Comparing nanobody variants against a YlmC/YmxH sporulation protein

The target is a sporulation protein of the YlmC/YmxH family from Bacillota.

Target sequence: MLLSELAEKEIVNLHDGAKLGTMGESDIRINDQGGIEAIIVSPRANHVWFLAKNSNRENENIVIPWQAVKKIGNEVIIVDIDIPSL

Starting nanobody, numbered sequentially along the chain: AVQLQASGGGFVQPGGSLRLSCAASGFTSLILVMGWFRQAPGKEREFVSYIWVSSGSTYYEDSVKGRFTISRDNSKNTVYLQMNSLRAEDTATYYCAALTGGRLGRNYEYWRYWGQGTQVTVSS

All structures and outcomes here are computed predictions, and none has been tested by experiment.

How does S54N/G105A stack up against the starting design, our initial running best? The binder's S54, in the CDR2 loop, hydrogen-bonds to the backbone of target D32, while G105 in CDR3 has no steady partner. Predicted binding is roughly level, so neither substitution is kept. N54 only grazes target N31, D32 and E37, but A105 rests against target E60, so losses and gains may cancel.

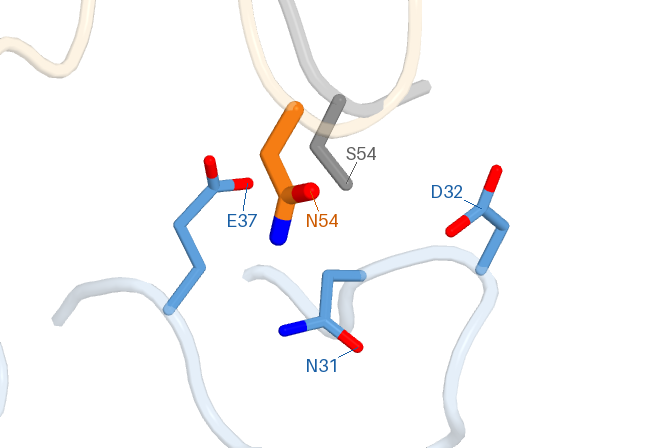
S54N beside target N31, D32 and E37, with the old side chain gray, the new one orange and target residues blue. Here and below, any dashes link polar atoms that lie close in one sampled model; the text counts only contacts that most of the models share.

What is the impact of R103V/E109M? In CDR3, R103 lies against target I83, and E109 just reaches target L86. The predicted impact is positive, and this design becomes the running best. V103 makes only glancing contacts, while M109 settles against target L86. Methionine plausibly suits that leucine better than a charged glutamate does, though the two substitutions cannot be judged separately.

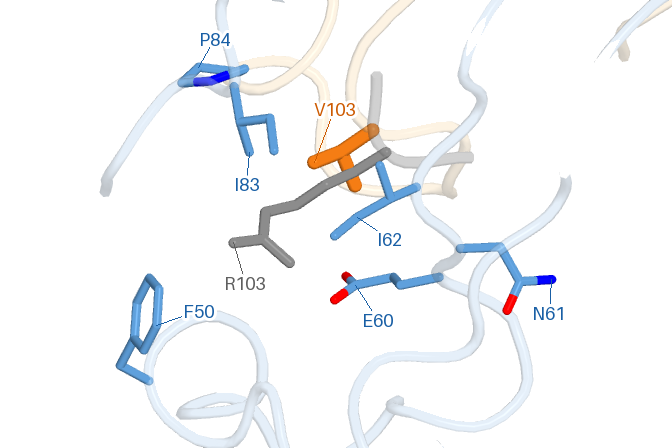
R103V among target E60, N61, I83 and P84.

What does G101L/G105R do to the interaction? Both glycines are in CDR3, G101 skimming target V63 and P65, and G105 target N59 and E60. The modelled interaction loosens drastically, and the pair is dropped. No reliable bound structure emerges, but the loop may need the small size or flexibility of glycine at one or both sites.

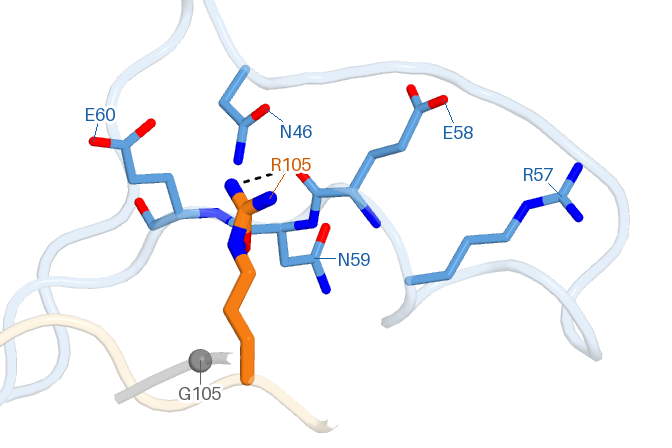
G105R near target R57, E58, N59 and E60.

Would swapping in L30Y/W52F/Y59E be an upgrade? L30 in CDR1 brushes target Q67. In CDR2, W52 covers target R29, E37, I40 and V63, and Y59 hydrogen-bonds to target N59. No, it is a predicted downgrade. Y30 gains packing with target P65 and Q67, but F52 no longer reaches I40 or V63, E59 has no lasting contact, and binder S55 loses its bond to target R29. The smaller ring may cover this hydrophobic patch too poorly.

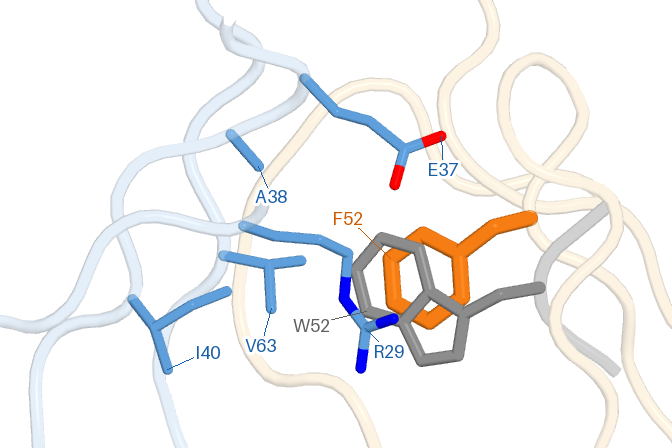
W52F facing target R29, E37, I40 and V63.

Imagine the running best with V103R/Y108P/R112N, all in CDR3: how would its affinity compare? V103 lightly touches target E60, N61, I83 and P84, Y108 has no steady contact, and R112 forms a salt bridge with target D82. Predicted affinity is higher, making this the running best, with M109 retained. The restored R103 hydrogen-bonds to the backbones of target E60 and P84 and lies against E60 and L86. Those bonds may outweigh the lost salt bridge and M109's lost packing. P108 and N112 do not engage the target, though proline could help by stiffening the loop.

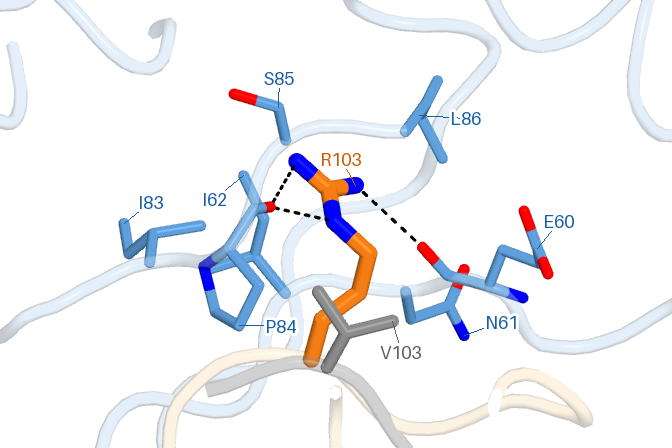
V103R alongside target E60, I83, P84 and L86.

Where does W52I/Y110R stand against the running best? Binder W52 sits on target R29, I40 and V63, while Y110 in CDR3 hydrogen-bonds to target E60 and presses against E60 and P84. It falls far behind in predicted binding and is set aside. There is no trustworthy pose to inspect, but removing both aromatic rings probably strips packing from two parts of the interface.

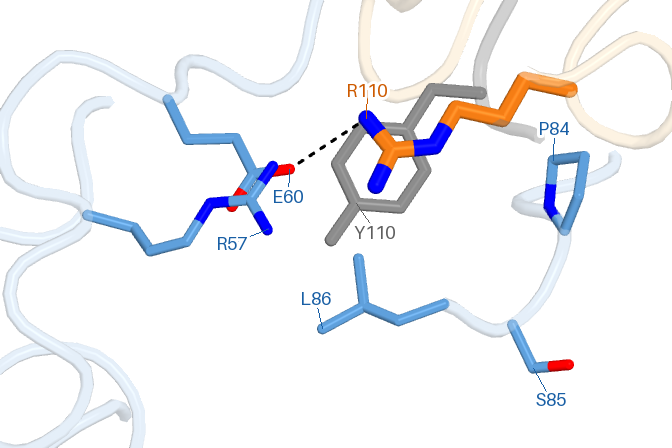
Y110R with target E60, P84 and L86.

How would you describe the effect of Y50R/L104I? Y50 in CDR2 has no regular partner, and L104 in CDR3 pairs backbone to backbone with target N61. The computed effect is most likely negligible, so the running best stays. R50 forms a salt bridge with target E58, while I104 keeps the backbone bond, adds another to target E60, and contacts E58, N61 and V63. Binder Y59 loses its packing with E58, but the contacts do not really explain the lack of gain.

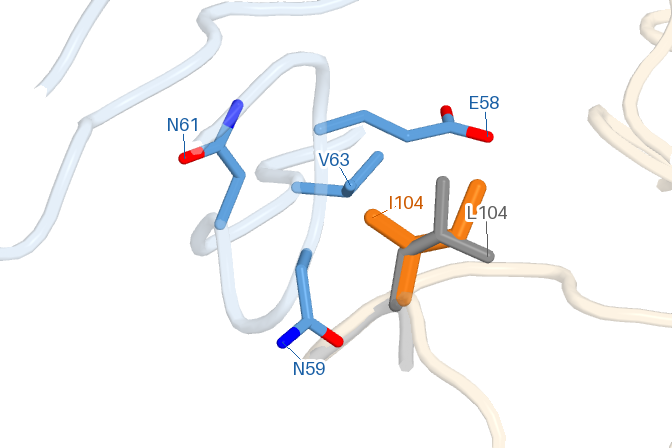
L104I next to target E58, N59, N61 and V63.

What happens to the interaction with Y50I/R103K? Binder Y50 makes no steady contact, whereas R103 links the backbones of target E60 and P84. It is predicted to loosen greatly, and no dependable pose remains. Lysine keeps the charge but lacks arginine's broad, forked hydrogen-bonding group, which may be needed to span both sites. I50 could also be responsible.

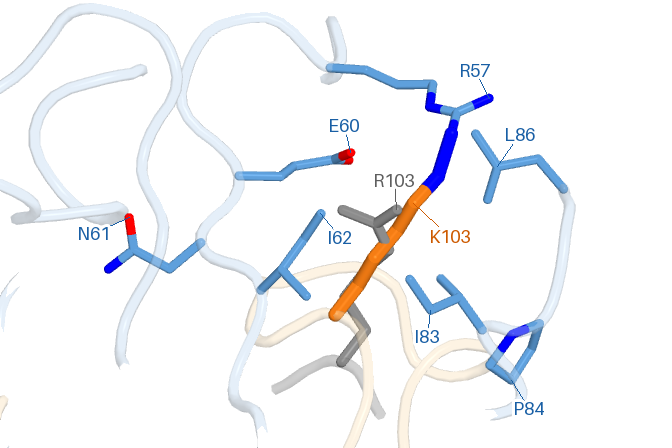
R103K amid target E60, I83, P84 and L86.

Suppose someone swaps in L32K/G105H: is that an upgrade? L32 in CDR1 nestles against target E37 and P65, and G105 grazes target E60. No, the prediction is a severe downgrade, with no convincing placement of the binder. Lysine may disrupt leucine's packing despite the nearby acid, or histidine may crowd CDR3.

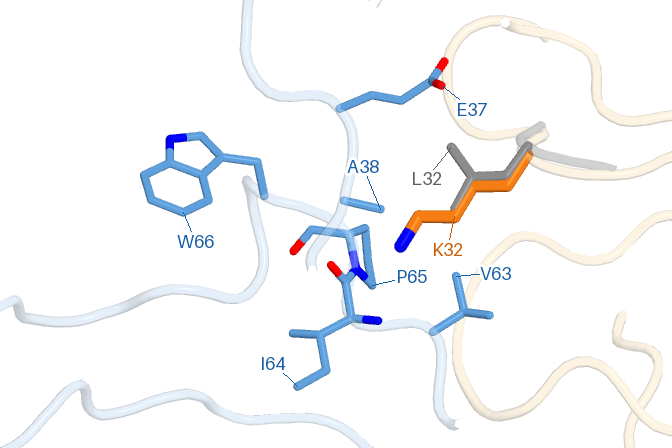
L32K laid onto the earlier design's pose, near target E37, V63 and P65.

How would affinity compare in a version differing only by L30P/G102S/Y110V? Binder L30 skims target Q67, G102 in CDR3 shares a backbone hydrogen bond with target V63, and Y110 engages target E60 and P84. Expected affinity is far lower, and the bound arrangement is uncertain. Proline or serine could distort their loops, and valine offers neither tyrosine's reach nor its hydroxyl.

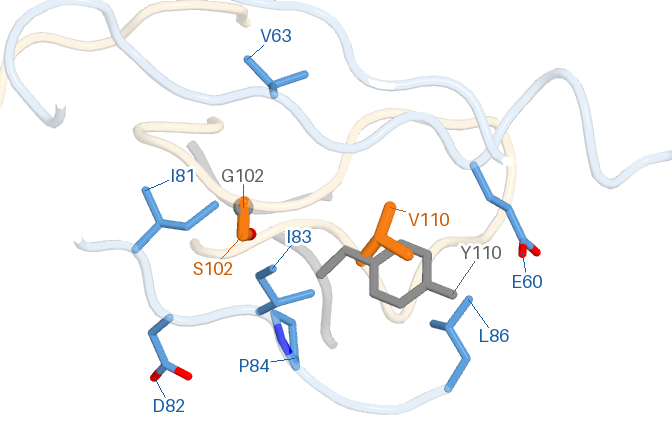
G102S/Y110V with target E60, V63 and P84.

How does T100W/R103G/L104N measure up? In CDR3, T100 brushes target P65, R103 bonds to target E60 and P84, and L104 pairs with target N61. This design trails far behind in predicted binding and yields no credible pose. Glycine removes the bridging side chain, a plausible cause, although a bulky W100 or polar N104 might also hurt.

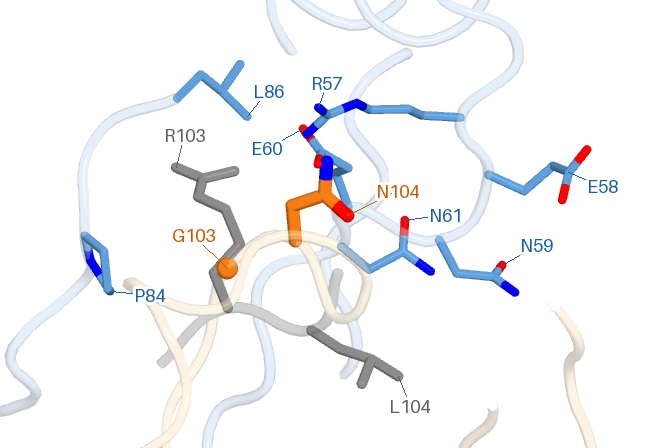
R103G/L104N laid onto the earlier design's pose, by target E60, N61 and P84.

What impact does S57T/R103Y have? S57 in CDR2 just reaches target R29, and R103 holds the backbones of target E60 and P84. The predicted impact is strongly negative. T57 gains a hydrogen bond to R29, and Y103 lies against target E60, I62 and I83, but both of arginine's bonds disappear. Packing seems a poor replacement for them in this loop.

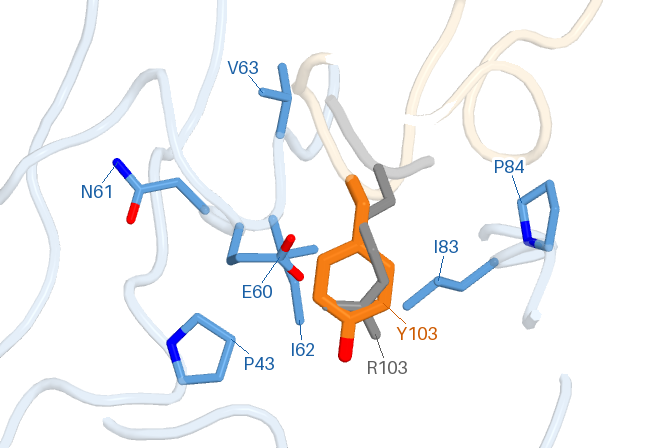
R103Y among target E60, I62, I83 and P84.

What does S55Y/S57D/R103F do to the interaction? In CDR2, S55 hydrogen-bonds to target R29 and S57 grazes it, while R103 in CDR3 spans target E60 and P84. The modelled interaction loosens. Y55 contacts target I30, N31 and D32, and F103 fits against target E60, I62, I83 and L86 without hydrogen bonds. New salt bridges, from D57 to target R29 and binder K76 to target D32, may soften the loss.

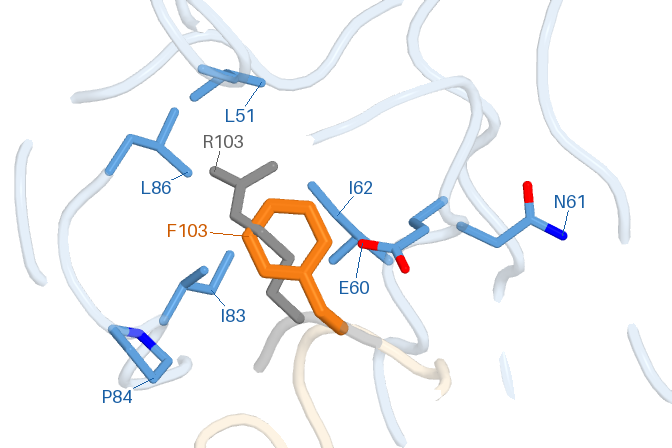
R103F beside target E60, I62, I83 and L86.

Would T100S/R103M/G105A be an upgrade? Binder T100 and G105 lightly touch target P65 and E60 respectively, and R103 bonds to the target backbone. No, it is a large predicted downgrade. S100 still skims P65, A105 meets E60, and M103 rests on target E60, N61 and I62. Arginine's bonds are gone and binder Y110 lets go of E60, which together probably explain the drop.

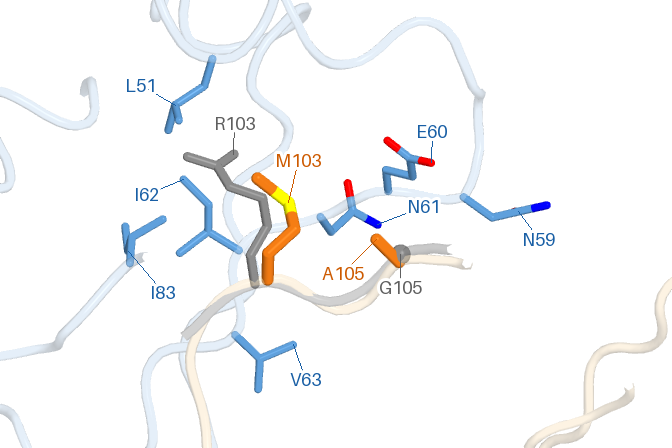
R103M/G105A near target E60, N61 and I62.

Picture the running best with Y59R/R103L/L104M: how does affinity compare? Binder Y59 hydrogen-bonds to and leans on target E58, R103 bridges target E60 and P84, and L104 pairs with target N61. Computed affinity is much lower. M104 preserves the backbone bond and reaches target V63, but R59 finds no stable partner and L103 contacts only target I83. The lost hydrogen bonds are the likeliest cause.

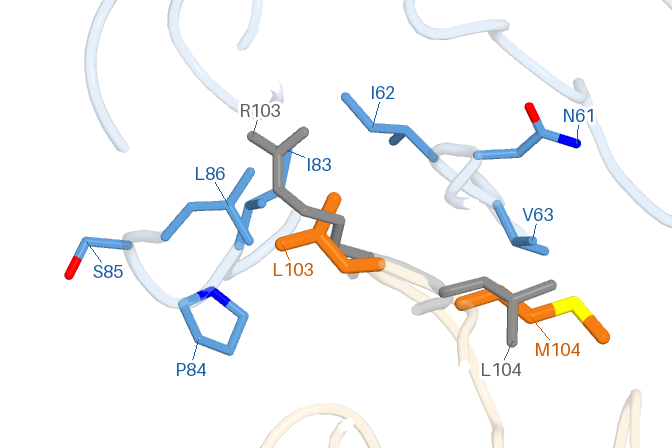
R103L/L104M with target N61, V63 and I83.

How does L32I/Y110P stack up? Binder L32 sits against target E37 and P65, and Y110 against target E60 and P84. It lands far behind the running best in predicted binding. I32 contacts target V63 and P65, while P110 hardly reaches E60. Binder R103 also loses its bonds to the target backbone, suggesting that the tyrosine helps hold it in position.

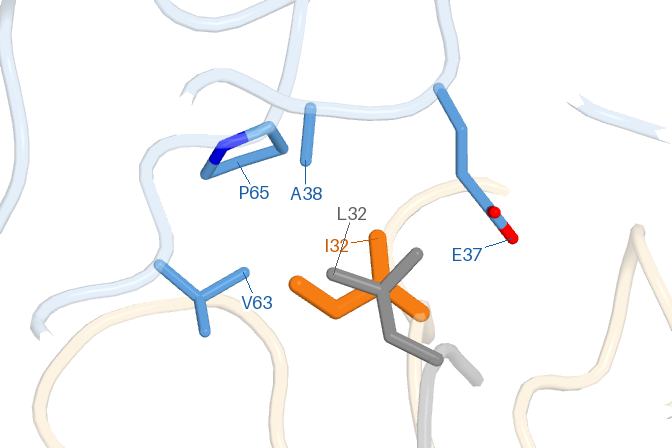
L32I facing target E37, A38, V63 and P65.

What is the effect of R106E/Y110M? R106 in CDR3 brushes target E58 and E60, and Y110 hydrogen-bonds to E60. The predicted effect is negative. M110 packs against target P84 and L86 but gives up that bond, and E106 only grazes target N59 and E60. Placing another acid near the target's glutamates may add repulsion.

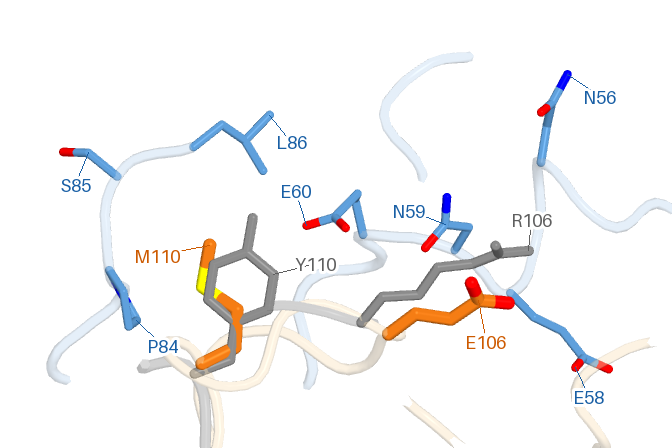
R106E/Y110M alongside target E58, E60, P84 and L86.

What becomes of the interaction with S55T/S57I/L104V? Binder S55 bonds to target R29, S57 skims it, and L104 pairs with the backbone of target N61. It is expected to loosen sharply. T55 and I57 make only faint contacts, and V104 touches target V63 but loses the backbone pairing. The missing bonds to R29 and N61 could both matter.

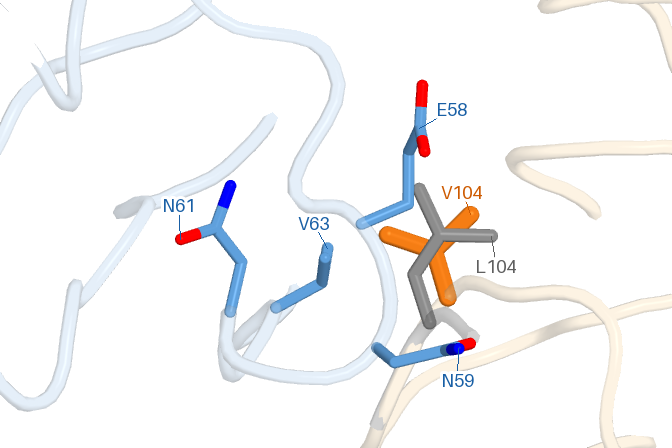
L104V by target E58, N59, N61 and V63.

Suppose S54L/S57T/L104F goes in: is it an upgrade? Binder S54 grazes target N31, D32 and E37, S57 brushes target R29, and L104 bonds to target N61. No, it is a steep predicted downgrade. L54 engages target E37, T57 bonds to R29, and F104 contacts target E58 and V63 while pairing with the E60 and N61 backbones. However, binder S55 trades R29 for E37, and R103 loses its bond to E60, so the added bulk may displace more valuable contacts.

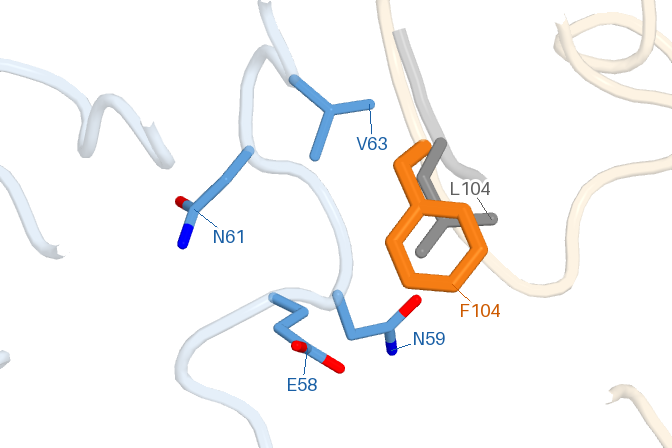
L104F among target E58, N59, N61 and V63.

The best design overall is the one produced by V103R/Y108P/R112N. Since position 103 returns to arginine, it differs from the start by Y108P/E109M/R112N, and its predicted binding is far better.

Final sequence: AVQLQASGGGFVQPGGSLRLSCAASGFTSLILVMGWFRQAPGKEREFVSYIWVSSGSTYYEDSVKGRFTISRDNSKNTVYLQMNSLRAEDTATYYCAALTGGRLGRNPMYWNYWGQGTQVTVSS

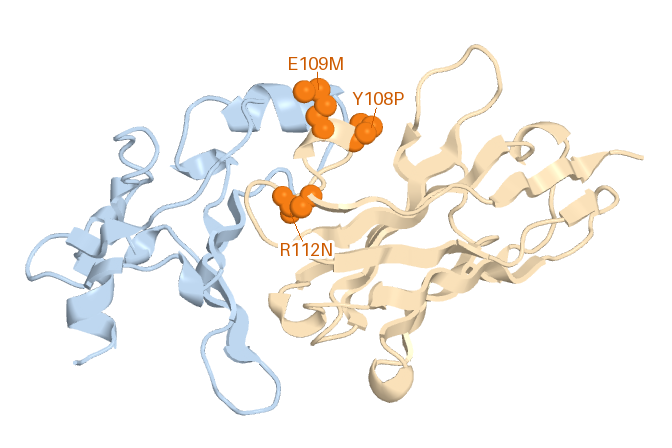
The whole final complex, with the target pale blue, the binder pale orange and side chains that differ from the start as orange spheres.

The predictions favor a binder whose CDR3 pairs with the target's backbone, through G102 to target V63 and L104 to target N61, with binder L99 also resting on V63. Position 104 suits leucine, and isoleucine is tolerated alongside Y50R. In the final loop, the preference is for arginine at 103, bridging the backbones of target E60 and P84, and tyrosine at 110, engaging the same residues. Valine at 103 appears in an earlier improvement, but every design that replaces R103 or Y110 in the final loop fares worse, always with other substitutions present. P108, M109 and N112 are favored as a set despite making no steady contacts, perhaps because they shape the loop.

Outside CDR3, the predictions favor leucine at 32 against target E37 and P65, tryptophan at 52 over target R29, I40 and V63, a small serine at 55 bonding to R29, and tyrosine at 59 bonding to target E58. They argue against bulky replacements for the CDR3 glycines, smaller side chains at 52 or 110, and extra packing bought at the cost of the hydrogen bonds to target R29, E60, N61 and P84.